Scientist: How does the starting antibody Fv sit on its target, a DUF952 domain-containing protein from Cytophagia?

Target: MIYHIVTPEQWAPFEYAPSYKSETFDTETFIHCSTQTQIAGVLERYYGGTANLLLMHIDESRLTSPLLYEPAPNGTELFPHVYGPINSEAIVELGWLKKEGKIL

Starting design: VH: EVQLVQSGAEVKKPGSSVKVSCKASGGTFKNFIISWVRQAPGQGLEWMGVIVLINDVINYAQKFQGRVTITADESTSTAYMELSSLRSEDTAVYYCARRDISKSDPLKDYWGQGTLVTVSS VL: NFMLTQPHSVSESPGKTVTISCTRSSGNIGSNFVQWYQQRPGSAPTTVIYENDKRPSGVPDRFSGSIDSSSNSASLTISGLKTEDEADYYCQSYDLSSRSPVFGGGTKLTVL

Structure prediction before any mutation:
Amino acid sequence: MIYHIVTPEQWAPFEYAPSYKSETFDTETFIHCSTQTQIAGVLERYYGGTANLLLMHIDESRLTSPLLYEPAPNGTELFPHVYGPINSEAIVELGWLKKEGKIL
Amino acid sequence: EVQLVQSGAEVKKPGSSVKVSCKASGGTFKNFIISWVRQAPGQGLEWMGVIVLINDVINYAQKFQGRVTITADESTSTAYMELSSLRSEDTAVYYCARRDISKSDPLKDYWGQGTLVTVSS
Amino acid sequence: NFMLTQPHSVSESPGKTVTISCTRSSGNIGSNFVQWYQQRPGSAPTTVIYENDKRPSGVPDRFSGSIDSSSNSASLTISGLKTEDEADYYCQSYDLSSRSPVFGGGTKLTVL
């Protein structure tokens, strides 16, 4: 299981779509994902000022795009990167990660 | 001001088609997600399909696949739902509903007034 | 592919509290957001709860929503009932596998 953090606004256009693309996909060519243990660190580094966040649960065995584990800049920690759209069949759950500033 | 104004009631014969319009105001049309939902007399809500304007995604309920066509015209800020091969069971009030993906509450729907379509001989 | 089951009708007196249930037949109720719509006779539906428990602006705080994973259900609770609350109420969730919303069958609320 890998995870992707989105805002409700970022998710809404893809709710009915056969696949999902992140806002940075067209410039980076991959979608940033996290393992379960990486979620807390990503929240702290990148989402401290964001009040509402959803957590997308992705079954990696159902992905149709390549999955690579690659280091972040200046780091040794490997993060899951999906090189292509995330097909909707791989998205098995969507729920609150942070709601009105409160981590859930 | 958010408004969804639908076309007027229609009486149709079995085997014909109906095209209902939904003119949306109060935002940027490209940012709208427009769903079509119908309600037969005394019955519940039944989702028919959706159009997502920003990425041109269209999805139809399986029950209506092959009979329903959802389109939009950005120049008039109007969505359309066409249902073909009408039967008496298609007698219902047809609603459009919209969400605006640019807003802080993107899951909140606003509904049109409804369009009664009566299918009778 | 799942269904949402609601009681066909509920009734209660003004000033009292009513809870309308919405039970999911398969999968987890918490996997997707639940919305609640109010439909007064002759009117279009309006949103009274979205994202499980959030109220739109203009909806009184006596309307509340909740999720219960143990019973696999969502609930709409209306406290301090008023005669204007007499309406049909629909829950709605989303089926990720079919990429479509699922509506409950609706509950007619009568305020005596």

Colleague: The structures and outcomes here are all computed predictions, judged at the interface rather than measured. Numbering is sequential along each chain.

Target Tyr16, in a loop, is surrounded by VH Ile33, Trp47, Val50, Val52 and Val57 and by VL Tyr94 and Arg99. Beside it, target Glu15 forms a salt bridge with VH Arg99. VL also covers the target strand from Val92 to Trp96, and VL Asp53 pairs with target Lys99.

Scientist: What does the swap VL R99K do? This CDR-L3 arginine lies against target Tyr16, Pro18 and Ser88.

Colleague: Predicted binding is greatly reduced, and the antibody cannot be placed reliably. Lysine keeps the charge, so arginine's reach or flat guanidinium group probably matters.

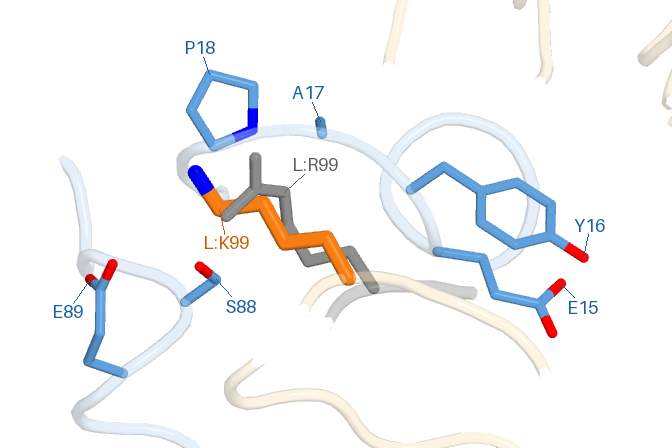
VL R99K near target Tyr16, Pro18 and Ser88, with the old side chain gray, the new one orange and target residues blue. Dashes in these pictures mark polar contacts in a single prediction; the discussion ignores those that don't recur across predictions.

Scientist: And VH V52Y, where the CDR-H2 valine touches target Pro13 and Tyr16?

Colleague: It underperforms badly in silico. There is no trustworthy pose to inspect, but a tyrosine ring may be too bulky for the space valine fills.

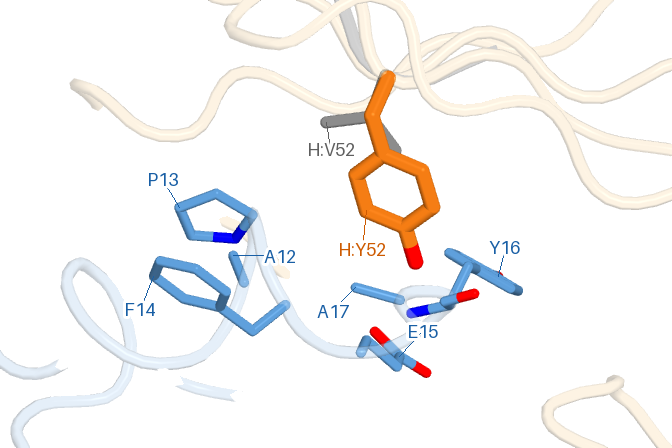
VH V52Y laid onto the earlier design's pose, near target Pro13 and Tyr16.

Scientist: VL Leu96 in CDR-L3 rests on target Ile91, Val92 and Glu93. What about L96G?

Colleague: That is far inferior by the score, with no dependable complex. Glycine probably gives up nonpolar cover for this stretch and loosens the loop.

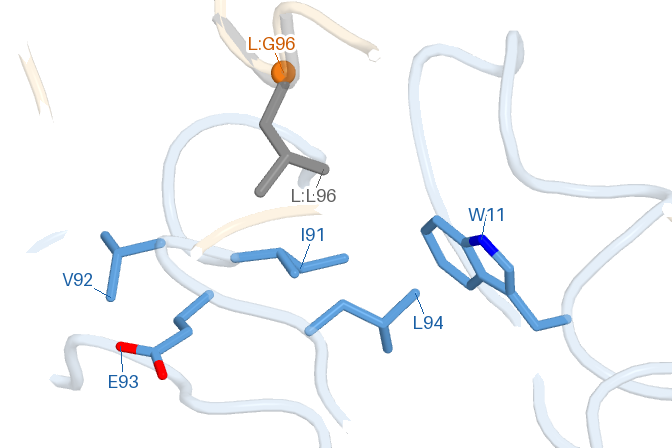
VL L96G overlaid on the earlier pose, beside target Ile91, Val92 and Glu93.

Scientist: VH Asn55 in CDR-H2 hydrogen-bonds to the backbone of target Pro13. How does N55A fare?

Colleague: Predicted binding is sharply reduced, and the placement becomes uncertain. Alanine's methyl group cannot donate that hydrogen bond, which is the likely cost.

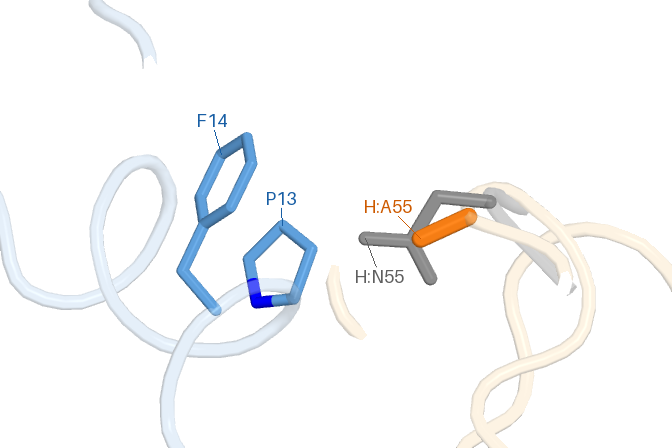
VH N55A overlaid on the earlier pose, beside target Pro13 and Phe14.

Scientist: Suppose a step combines VL R99K with VL P101Q. The arginine contacts target Tyr16, Pro18 and Ser88, while the proline just grazes Tyr16.

Colleague: The pair underperforms heavily in silico and yields no reliable pose. R99K does that alone, so we learn only that glutamine does not rescue it. The start remains the working design.

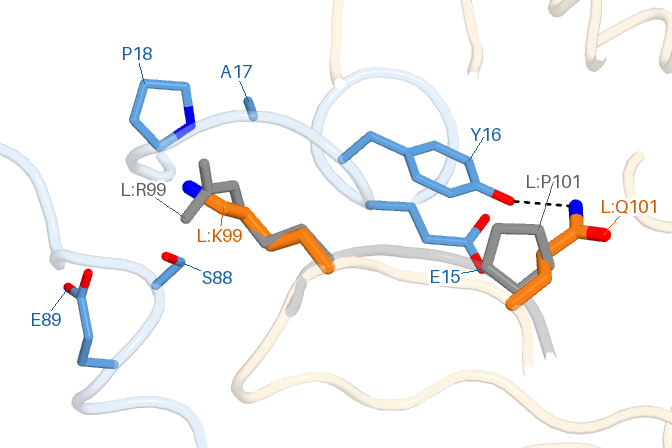
VL R99K and P101Q near target Tyr16, Pro18 and Ser88.

Scientist: What about VL N32Y? That CDR-L1 asparagine only brushes target Leu94.

Colleague: Predicted binding is greatly improved, and this becomes the working design. The tyrosine hydrogen-bonds to target Trp11 and lies against Glu15 and Leu94. Its ring seems to fill underused space between the target's helix and strand while bringing a hydroxyl to a polar partner.

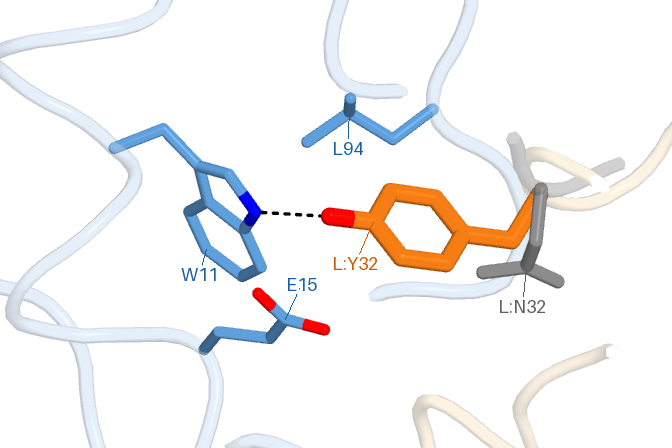
VL N32Y with target Trp11, Glu15 and Leu94.

Scientist: On that background, what does VL P101G do? The CDR-L3 proline makes only slight contact with target Tyr16.

Colleague: By the score it is much inferior, so proline stays. No convincing pose emerges, and so slight a contact hardly explains the loss. Glycine may leave CDR-L3 too flexible.

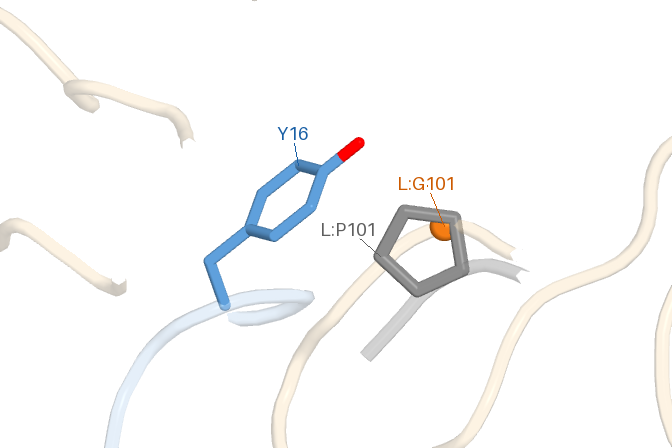
VL P101G laid onto the earlier pose, near target Tyr16.

Scientist: And VL R99K with VL Tyr32 present? The arginine now touches target Tyr16, Ala17, Pro18 and Ser88, and hydrogen-bonds to that serine.

Colleague: It again underperforms by a wide margin in silico, leaving the pose unresolved. This supports the idea that charge alone cannot replace arginine's shape and hydrogen bonding.

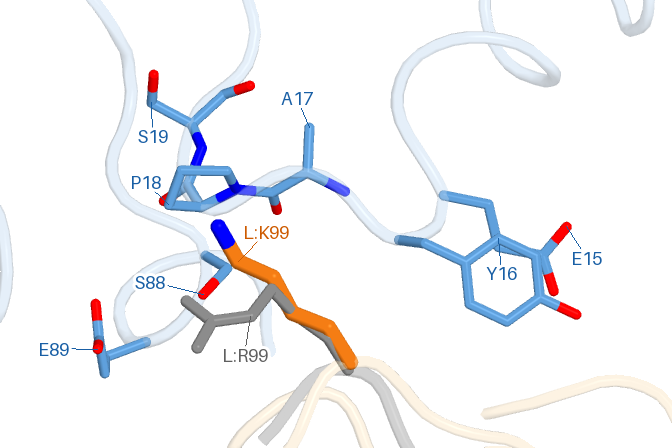
VL R99K overlaid on the earlier pose, near target Tyr16, Ala17, Pro18 and Ser88.

Scientist: VH Asn59 in CDR-H2 sits at the fringe of target Tyr16. What happens with N59S?

Colleague: Predicted binding is essentially unchanged, and the swap is not kept. Serine is just as peripheral, which suggests neither side chain contributes much. A salt bridge appears between VL Arg99 and target Glu89, without evident benefit.

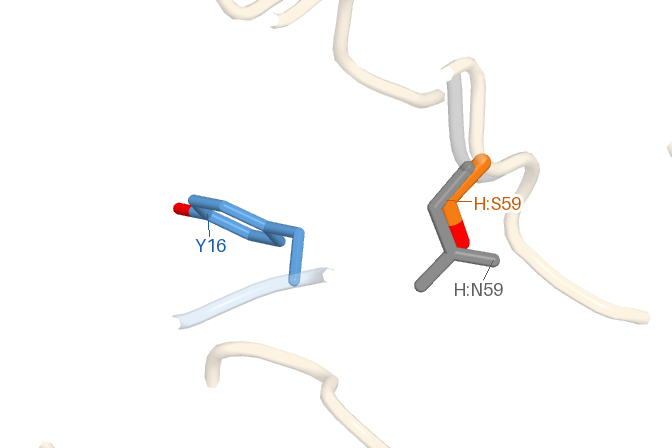
VH N59S beside target Tyr16.

Scientist: How about VL K54G? This CDR-L2 lysine lies against target Lys99.

Colleague: It outperforms the working design in silico and is carried forward. Glycine scarcely reaches target Lys99. Removing a positive charge next to another plausibly relieves repulsion, so losing a contact can help.

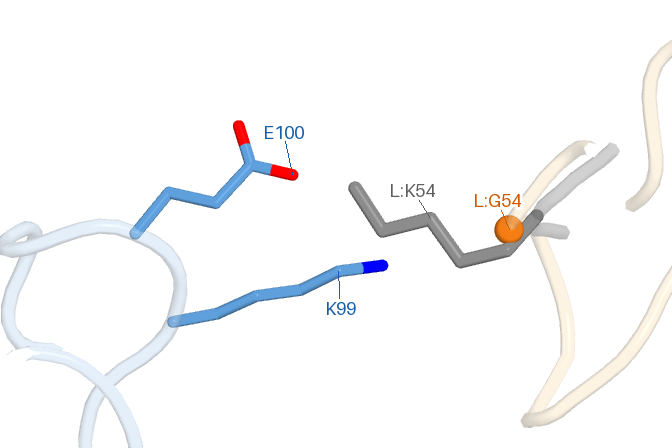
VL K54G near target Lys99 and Glu100.

Scientist: What comes of VH S104G together with VL P101E? The CDR-H3 serine skims target Glu9, and the proline by now rests against target Tyr16.

Colleague: The combination is superior by the score, so both swaps join the working design. VL Glu101 keeps contact with target Tyr16 and adds a hydrogen bond to it, while VH Gly104 lightly touches target Pro8, Glu9 and Ala12. Elsewhere, VH Ile33 and Trp47 lose their packing with target Tyr16, as does VH Val52 with target Pro13.

A carboxylate suits a tyrosine hydroxyl, so glutamate may repay the loss of proline's rigidity as glycine at that position cannot. But neither swap appears alone, so the credit cannot be divided.

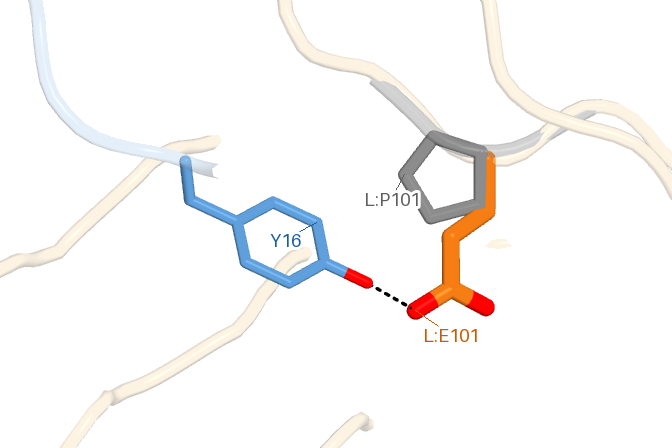
VL P101E beside target Tyr16.

Scientist: What about VH N55R, replacing the asparagine that hydrogen-bonds to the backbone of target Pro13?

Colleague: Predicted binding is strongly reduced, so asparagine stays. Arginine lies along target Pro13 and Phe14 without making that bond. VL Tyr94 also loses its bond to the target Glu15 backbone, and VL Tyr32 and Phe33 lose packing with target Trp11 and Gly95, respectively. Taken with the alanine result, this suggests the site needs a short, well-placed donor.

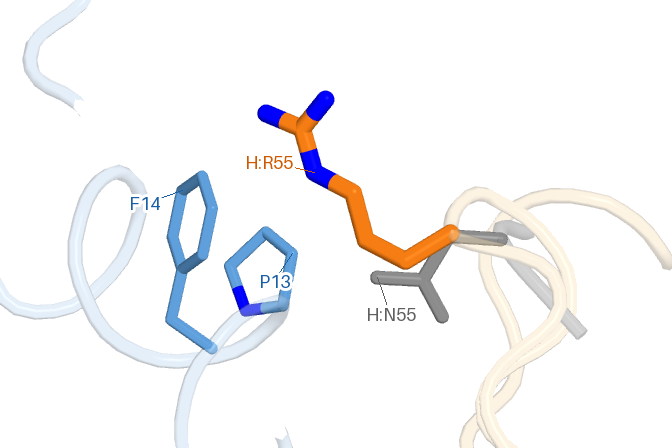
VH N55R with target Pro13 and Phe14.

Scientist: VL Gly30 in CDR-L1 is only just in contact with target Glu93. What does G30S do?

Colleague: It comes out about level in silico, and glycine is retained. Serine merely brushes target Glu93 and Leu94, apparently adding too little to matter.

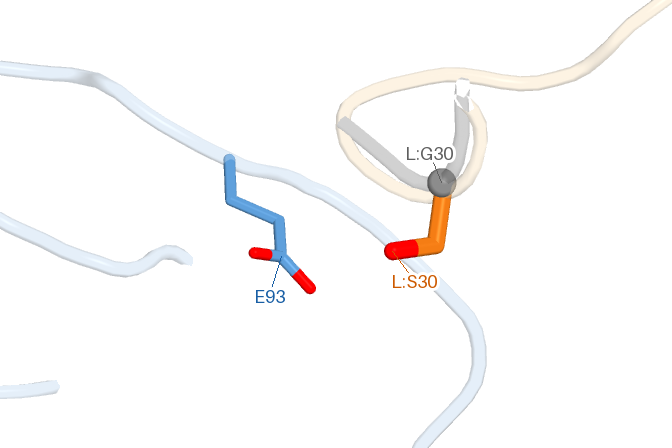
VL G30S near target Glu93.

Scientist: Consider a step with VH V50G and VL Y32K. The valine touches target Tyr16. The tyrosine now hydrogen-bonds to target Trp11 and Glu15 and lies against both, as well as Leu94.

Colleague: That variant is far inferior by the score and is set aside. Glycine hardly meets target Tyr16. Lysine forms a salt bridge with target Glu15 and still touches Leu94, but no longer engages Trp11.

VH Ile33 gains packing with target Ala12 and Tyr16, and VH Trp47 with Tyr16. Meanwhile, VL Leu96 and Glu101 lose packing with target Val92 and Tyr16, respectively, and VL Arg99 loses its bond to target Ser88. The new contacts seem not to make up for the lost fit, though either swap or both could be responsible.

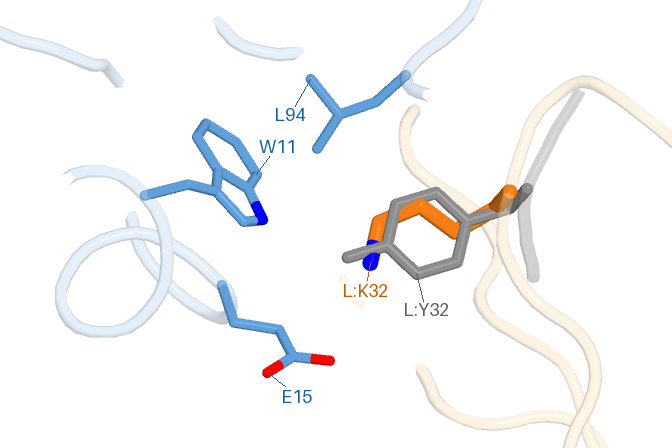
VL Y32K with target Trp11, Glu15 and Leu94.

Scientist: And VL S31T? This CDR-L1 serine touches target Glu93, and its backbone hydrogen-bonds to that of target Leu94.

Colleague: Predicted binding is about unchanged, so serine stays. Threonine keeps the backbone bond, though packing with target Glu93 goes, as does that of VL Tyr32 with target Trp11. The main chain probably supplies most of what matters here.

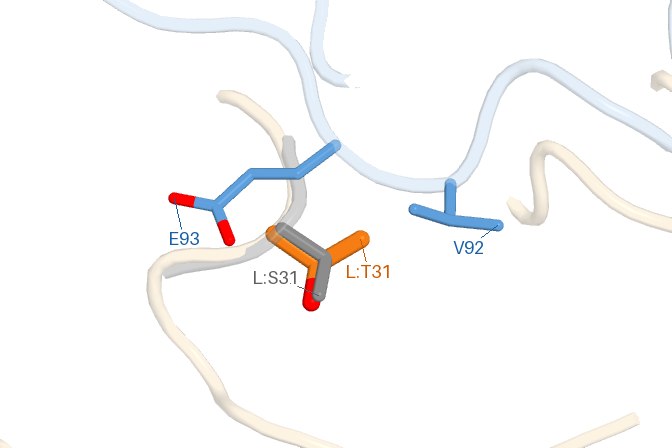
VL S31T near target Val92 and Glu93.

Scientist: Which design is best overall?

Colleague: The one carrying VH S104G with VL N32Y, K54G and P101E. It far outperforms the start in silico, and its interface is predicted with confidence.

Final design: VH: EVQLVQSGAEVKKPGSSVKVSCKASGGTFKNFIISWVRQAPGQGLEWMGVIVLINDVINYAQKFQGRVTITADESTSTAYMELSSLRSEDTAVYYCARRDISKGDPLKDYWGQGTLVTVSS VL: NFMLTQPHSVSESPGKTVTISCTRSSGNIGSYFVQWYQQRPGSAPTTVIYENDGRPSGVPDRFSGSIDSSSNSASLTISGLKTEDEADYYCQSYDLSSRSEVFGGGTKLTVL

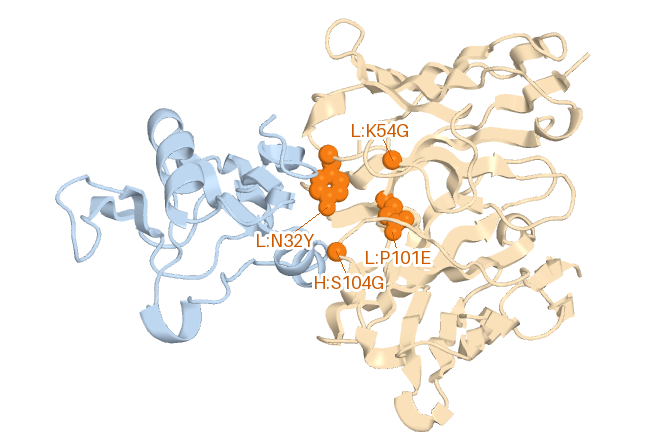
The whole final complex, with the target pale blue, the binder pale orange and side chains that differ from the start as orange spheres.

Scientist: So what does this target want from a binder?

Colleague: The predictions favor enclosing target Tyr16 with compact nonpolar residues, VH Val50 and Val57, alongside VL Tyr94 and an arginine at VL 99. Glutamate at VL 101 adds a hydrogen bond there, though its support comes only in combination with VH Gly104. Nearby, they favor asparagine at VH 55 for the target Pro13 backbone and tyrosine at VL 32 to span target Trp11, Glu15 and Leu94, while VH Arg99 pairs with that glutamate.

Along the target strand, the modelled interface rests on nonpolar VL Leu96 and Phe33 and the backbone of VL Ser31. Target Lys99 appears best served by acidic VL Asp53 with no lysine beside it.

The predictions argue against lysine at VL 99, a bulky ring at VH 52, glycine at VL 96 or 101, losing the hydrogen bond at VH 55, and giving up VH Val50 and VL Tyr32 together.